Q: The target is rat peptidoglycan recognition protein 1: CCFVVPRSEWKALPSECSKGLKKPVRYVVISHTAGSFCSSPDSCEQQARNVQLYQMKQLGWCDVAYNFLIGEDGHVYEGRGWTIKGDHTGPIWNPMSIGITFMGDYSHRVPAKRALRAALNLLKCGVSEGFLRSNYEVKGHRDVQSTLSPGDQLYEIIQSWDHYRE

The starting nanobody is: QVQLVESGGGLVQPGGSLRLSCAASGFSFATYSPLDVGWFRQAPGQGLEAVAAILESIGKIYYADSVKGRFTISRDNSKNTLYLQMNSLRAEDTAVYYCAADDGSYSGSSDEFAYWGQGTLVTVSS

A: Every structure and binding effect here is computed rather than measured.

Q: What does Tyr62→Leu in the binder's CDR2 do?

A: The predicted effect is strongly negative. Tyr62 rests against the target's Ile92, Trp93 and Met96, and with leucine no reliable binding arrangement emerges. This hydrophobic patch probably needs the reach and flat face of a ring. The starting design remains the template.

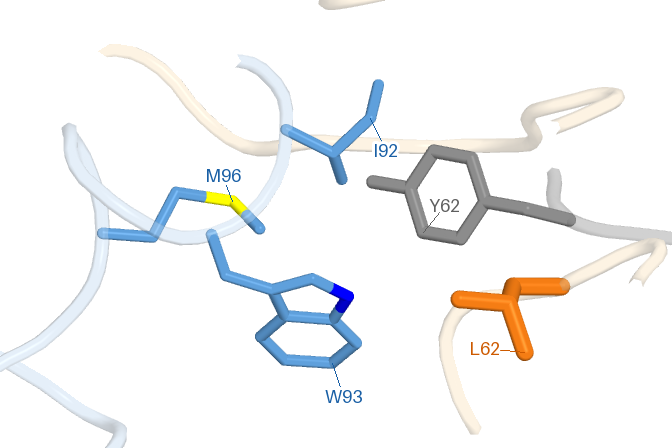
Tyr62→Leu beside target Ile92, Trp93 and Met96, with the old side chain gray, the new one orange and target residues blue. Only one of the repeated predictions is pictured each time, with dashes for its possible hydrogen bonds; the text counts only contacts that most of the models share.

Q: And Phe113→Trp in CDR3?

A: This change is computed to be favorable. Phenylalanine lies against target Pro91, while tryptophan reaches Ile92 as well, so the larger ring likely buries more of this nonpolar loop. The candidate becomes the template.

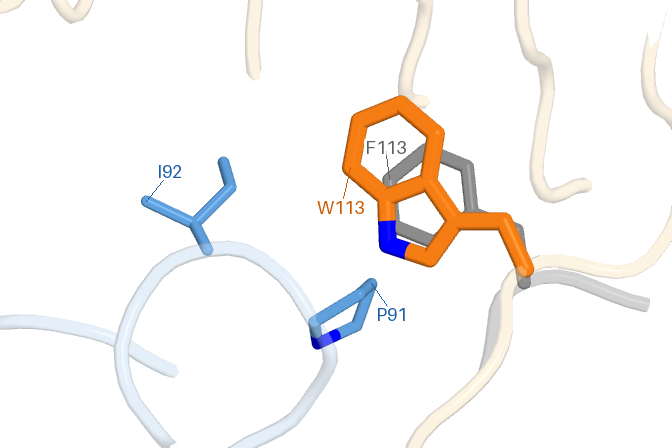
Phe113→Trp with target Pro91 and Ile92.

Q: What about Ile58→Glu + Ser110→Leu?

A: The pair is computed to be highly unfavorable. In the template, Ile58 in CDR2 covers target Val144, Gln145 and Ser146, while Ser110 in CDR3 meets target Trp61 and hydrogen-bonds to the backbone of Asp87. The candidate cannot be placed with confidence. The added charge, the loss of the hydroxyl or both could be responsible.

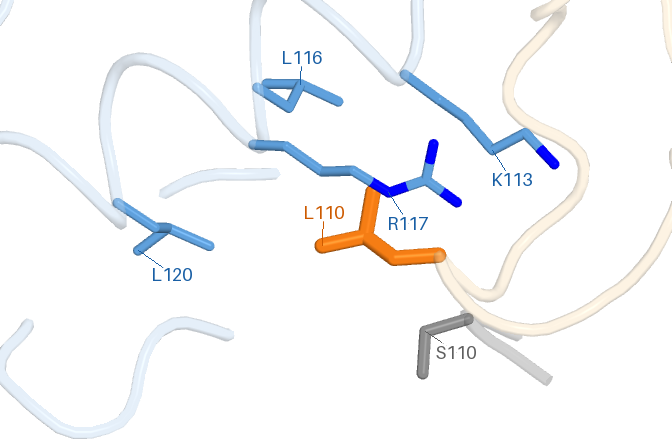
Ser110→Leu, with the old binder overlaid on the new pose, near target Lys113, Leu116, Arg117 and Leu120.

Q: How does Pro34→Asn + Tyr106→Ser fare?

A: The predicted effect is neutral, so the template stays. Neither position, in CDR1 and CDR3 respectively, holds a lasting target contact before or after. Elsewhere, binder Ser109 replaces Ser110 against target Trp61, and a hydrogen bond to target Gln145 appears as one to Asp87 disappears.

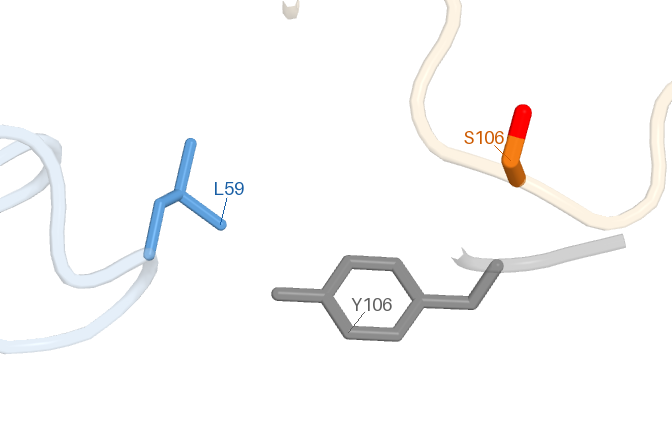
Tyr106→Ser with target Leu59.

Q: What comes of Ser28→Thr + Trp113→Thr?

A: It is computed to be unfavorable and is not kept. Position 28 in CDR1 has no stable contact either way, but Thr113 only grazes target Pro91, where tryptophan covers Pro91 and Ile92. The binder shifts, its Phe40 leaving Pro91 and its Ala50 and Leu55 leaving Ile92. Losing the ring is the likelier cause, though the changes are not separated.

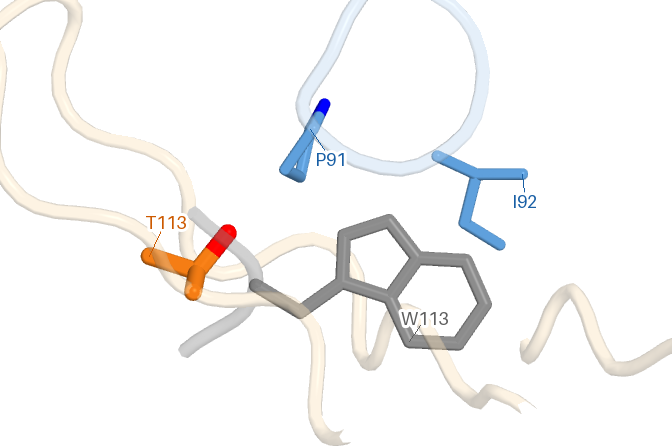
Trp113→Thr with target Pro91 and Ile92.

Q: And Glu112→Asp in CDR3?

A: The computed effect is negligible, and Glu112 stays. Glutamate brushes target Lys19 and Pro91, and the shorter aspartate only Pro91. Other binder residues gain hydrogen bonds to target Lys22 and Trp61 without evident benefit.

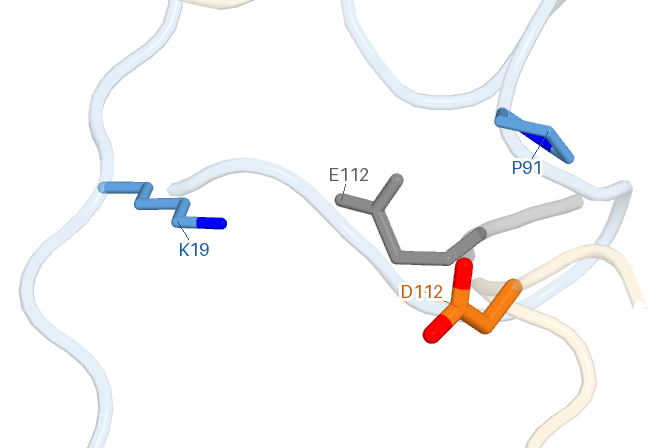
Glu112→Asp with target Lys19 and Pro91.

Q: What happens with Ala53→Leu + Asp111→Tyr?

A: The predicted effect is very negative. In the template, Ala53 in CDR2 just reaches target Ile92, and Asp111 in CDR3 forms a salt bridge with target Lys85 while lying against the like-charged Asp87. The candidate has no dependable pose. Leucine may crowd the interface, but this pair cannot show which change is at fault.

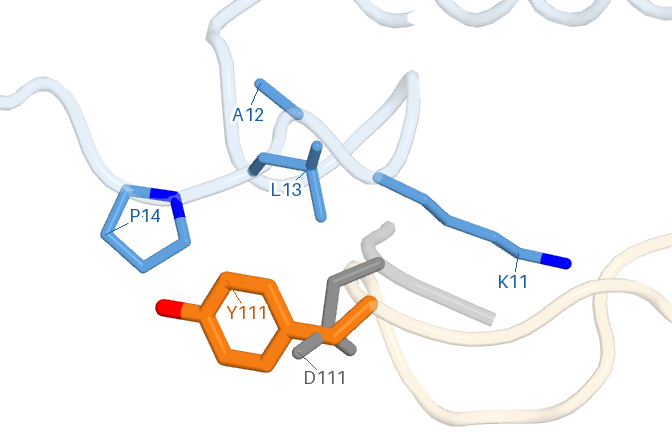
Asp111→Tyr, with the old binder overlaid on the new pose, near target Lys11, Ala12, Leu13 and Pro14.

Q: And Ala53→Met + Glu112→Trp?

A: This candidate is computed to be strongly unfavorable. Ala53 lightly touches target Ile92, and Glu112 skims target Lys19 and Pro91; with both enlarged, no convincing complex forms. Limited room at position 53 would fit both the leucine and methionine results, although neither change appears alone.

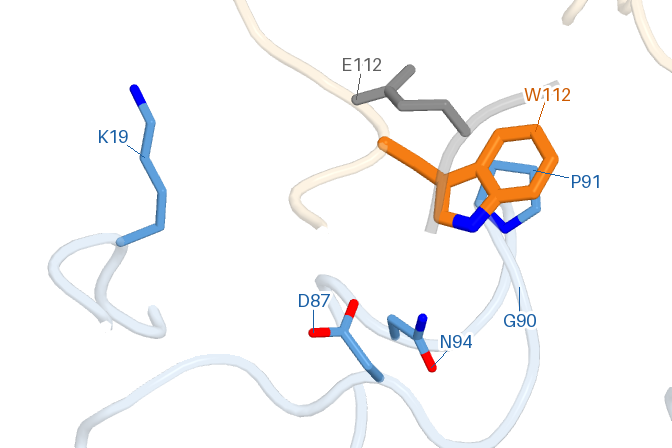
Glu112→Trp with target Lys19, Asp87, Gly90, Pro91 and Asn94.

Q: What does Ser57→Leu + Ser110→Tyr give?

A: A large negative predicted effect. Ser57 in CDR2 only grazes target Ser146, whereas Ser110 engages target Trp61 and the Asp87 backbone. After the changes, the binder's placement is uncertain. Both candidates with a bulky residue at 110 fare badly, suggesting a tight space, but each carries another change.

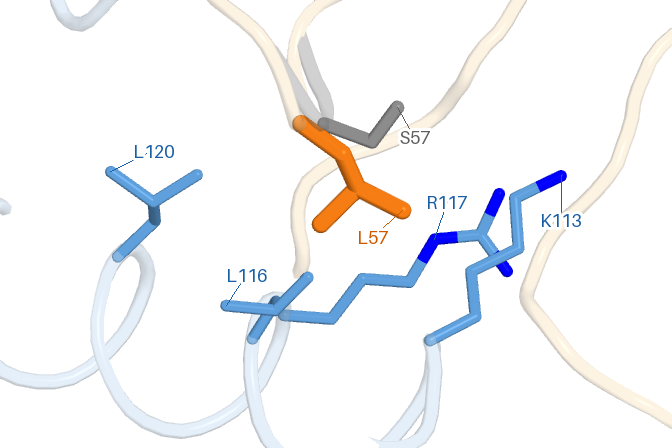
Ser57→Leu, with the old binder overlaid on the new pose, near target Lys113, Leu116, Arg117 and Leu120.

Q: How about Ile58→Arg?

A: It is computed to be highly unfavorable, leaving the template as it is. Isoleucine fits against target Val144, Gln145 and Ser146, while arginine yields no trustworthy arrangement. The site seems to prefer a compact nonpolar side chain to a charged one, which also fits the earlier glutamate candidate.

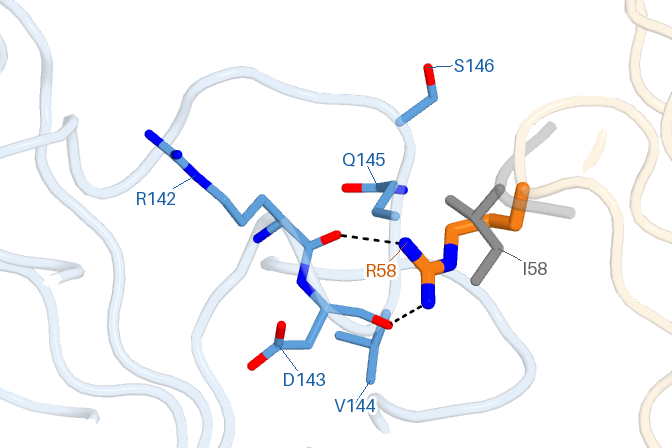
Ile58→Arg with target Arg142, Asp143, Val144, Gln145 and Ser146.

Q: And Glu56→Asp in CDR2?

A: The prediction is essentially unchanged, and so Glu56 is retained. Neither acid contacts the target consistently. Hydrogen bonds appear elsewhere, to target Lys22 and the backbones of Leu59 and Gly90, with no net gain.

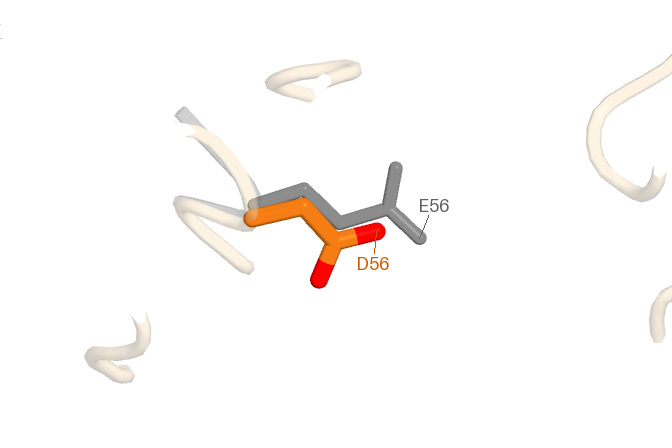
Glu56→Asp, with no target residue near enough to draw.

Q: What does Gly108→Arg in CDR3 do?

A: The predicted effect is slightly positive. Glycine has no persistent contact, whereas Arg108 hydrogen-bonds through its backbone to target Gln145. The benefit may therefore come from loop shape more than from charge. Arg108 joins the template.

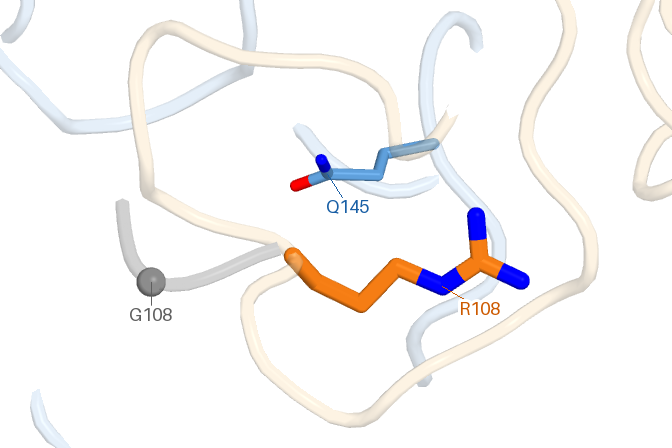
Gly108→Arg, with the old binder overlaid on the new pose, near target Gln145.

Q: What about Ser109→Tyr + Asp111→Tyr?

A: Together they are computed to be favorable, and both enter the template. Ser109 sits against target Trp61, while Tyr109 only brushes it and Leu59. Position 111 gives up its salt bridge to target Lys85 and hydrogen bond to Asn94, and its new ring lies against target Trp61 and Asp87. That packing, with relief of the repulsion from Asp87, may help, but neither tyrosine can be credited alone.

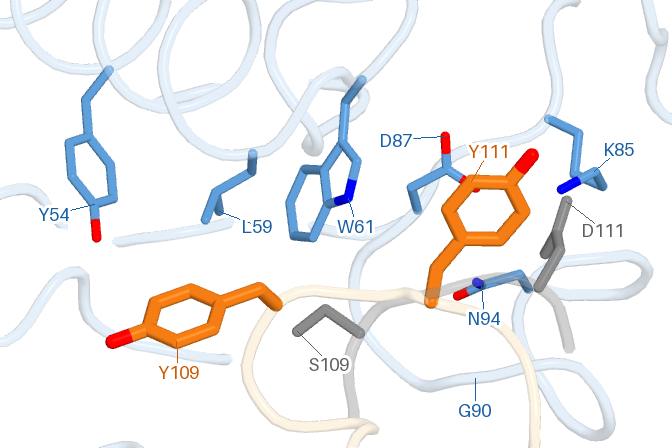
Ser109→Tyr + Asp111→Tyr with target Leu59, Trp61, Lys85, Asp87 and Asn94.

Q: And Tyr109→Glu + Glu112→Ala?

A: Here the predicted effect is negative, so neither is kept. Position 109 trades faint contacts with target Leu59 and Trp61 for faint ones with Thr33, Gln55 and Tyr66, and position 112 still grazes target Pro91. Binder Arg108 and Ser110 pick up target Trp61 and His88 respectively, but Trp113 loses target Ile92. A rearranged CDR3 may explain the cost.

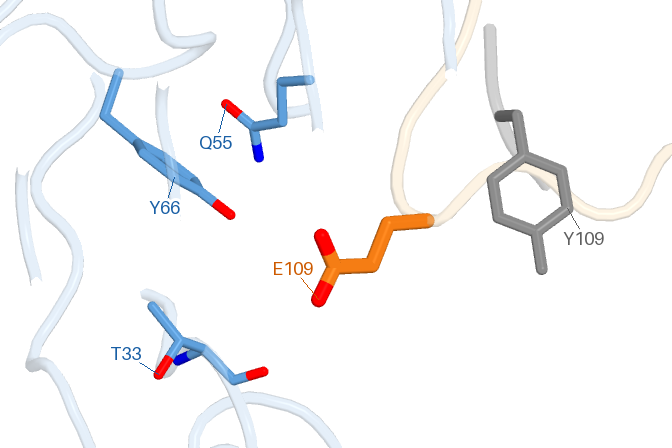
Tyr109→Glu, with the old binder overlaid on the new pose, near target Thr33, Gln55 and Tyr66.

Q: How does Ser107→Pro + Tyr111→Asp fare?

A: It is computed to be slightly favorable and becomes the template. Position 107 has no regular target contact in either form. Asp111 loses the tyrosine's contact with target Trp61 and again puts a negative charge against Asp87, without regaining the salt bridge. The contacts do not explain the gain; proline might stiffen CDR3, but its effect is not isolated.

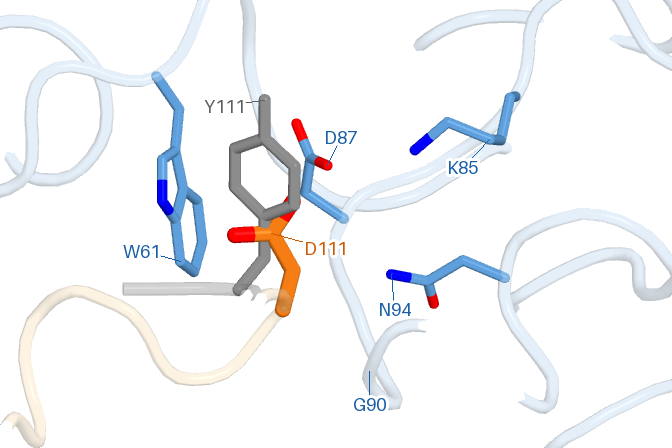
Tyr111→Asp with target Trp61, Lys85, Asp87, Gly90 and Asn94.

Q: Which candidate is best overall?

A: The current template, carrying Ser107→Pro + Gly108→Arg + Ser109→Tyr + Phe113→Trp. It is computed to be far more favorable than the start, with a confidently modelled interface.

Its sequence is: QVQLVESGGGLVQPGGSLRLSCAASGFSFATYSPLDVGWFRQAPGQGLEAVAAILESIGKIYYADSVKGRFTISRDNSKNTLYLQMNSLRAEDTAVYYCAADDGSYPRYSDEWAYWGQGTLVTVSS

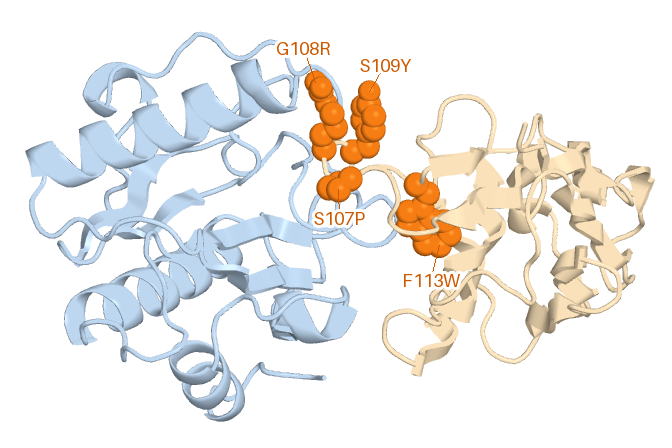
The whole final complex, with the target pale blue, the binder pale orange and side chains that differ from the start as orange spheres.

Q: What does this target want from a binder?

A: The predictions favor nonpolar cover for the target loop from Pro91 to Met96. Binder Tyr62 lies on Ile92, Trp93 and Met96, where leucine is a poor substitute, and tryptophan at 113 outdoes phenylalanine, apparently by spanning Pro91 and Ile92. The binder's Leu55 and framework residues Phe40 and Ala50 complete the cover around Ile92.

At a second patch, they favor a nonpolar residue such as Ile58 against target Val144 to Ser146. Binder Lys60 hydrogen-bonds to the backbone of target Asp143, and binder Asp65 pairs with target Arg26, though neither is varied. In CDR3, Arg108 helps slightly, Pro107 and Tyr109 are supported only as parts of pairs, and position 111 can hold aspartate or tyrosine.

The predictions argue against shrinking the rings at 62 and 113 or placing a charge at 58. Bulk at 53 and 110 also looks risky, although that warning, like the one against a small residue at 113, rests on paired changes.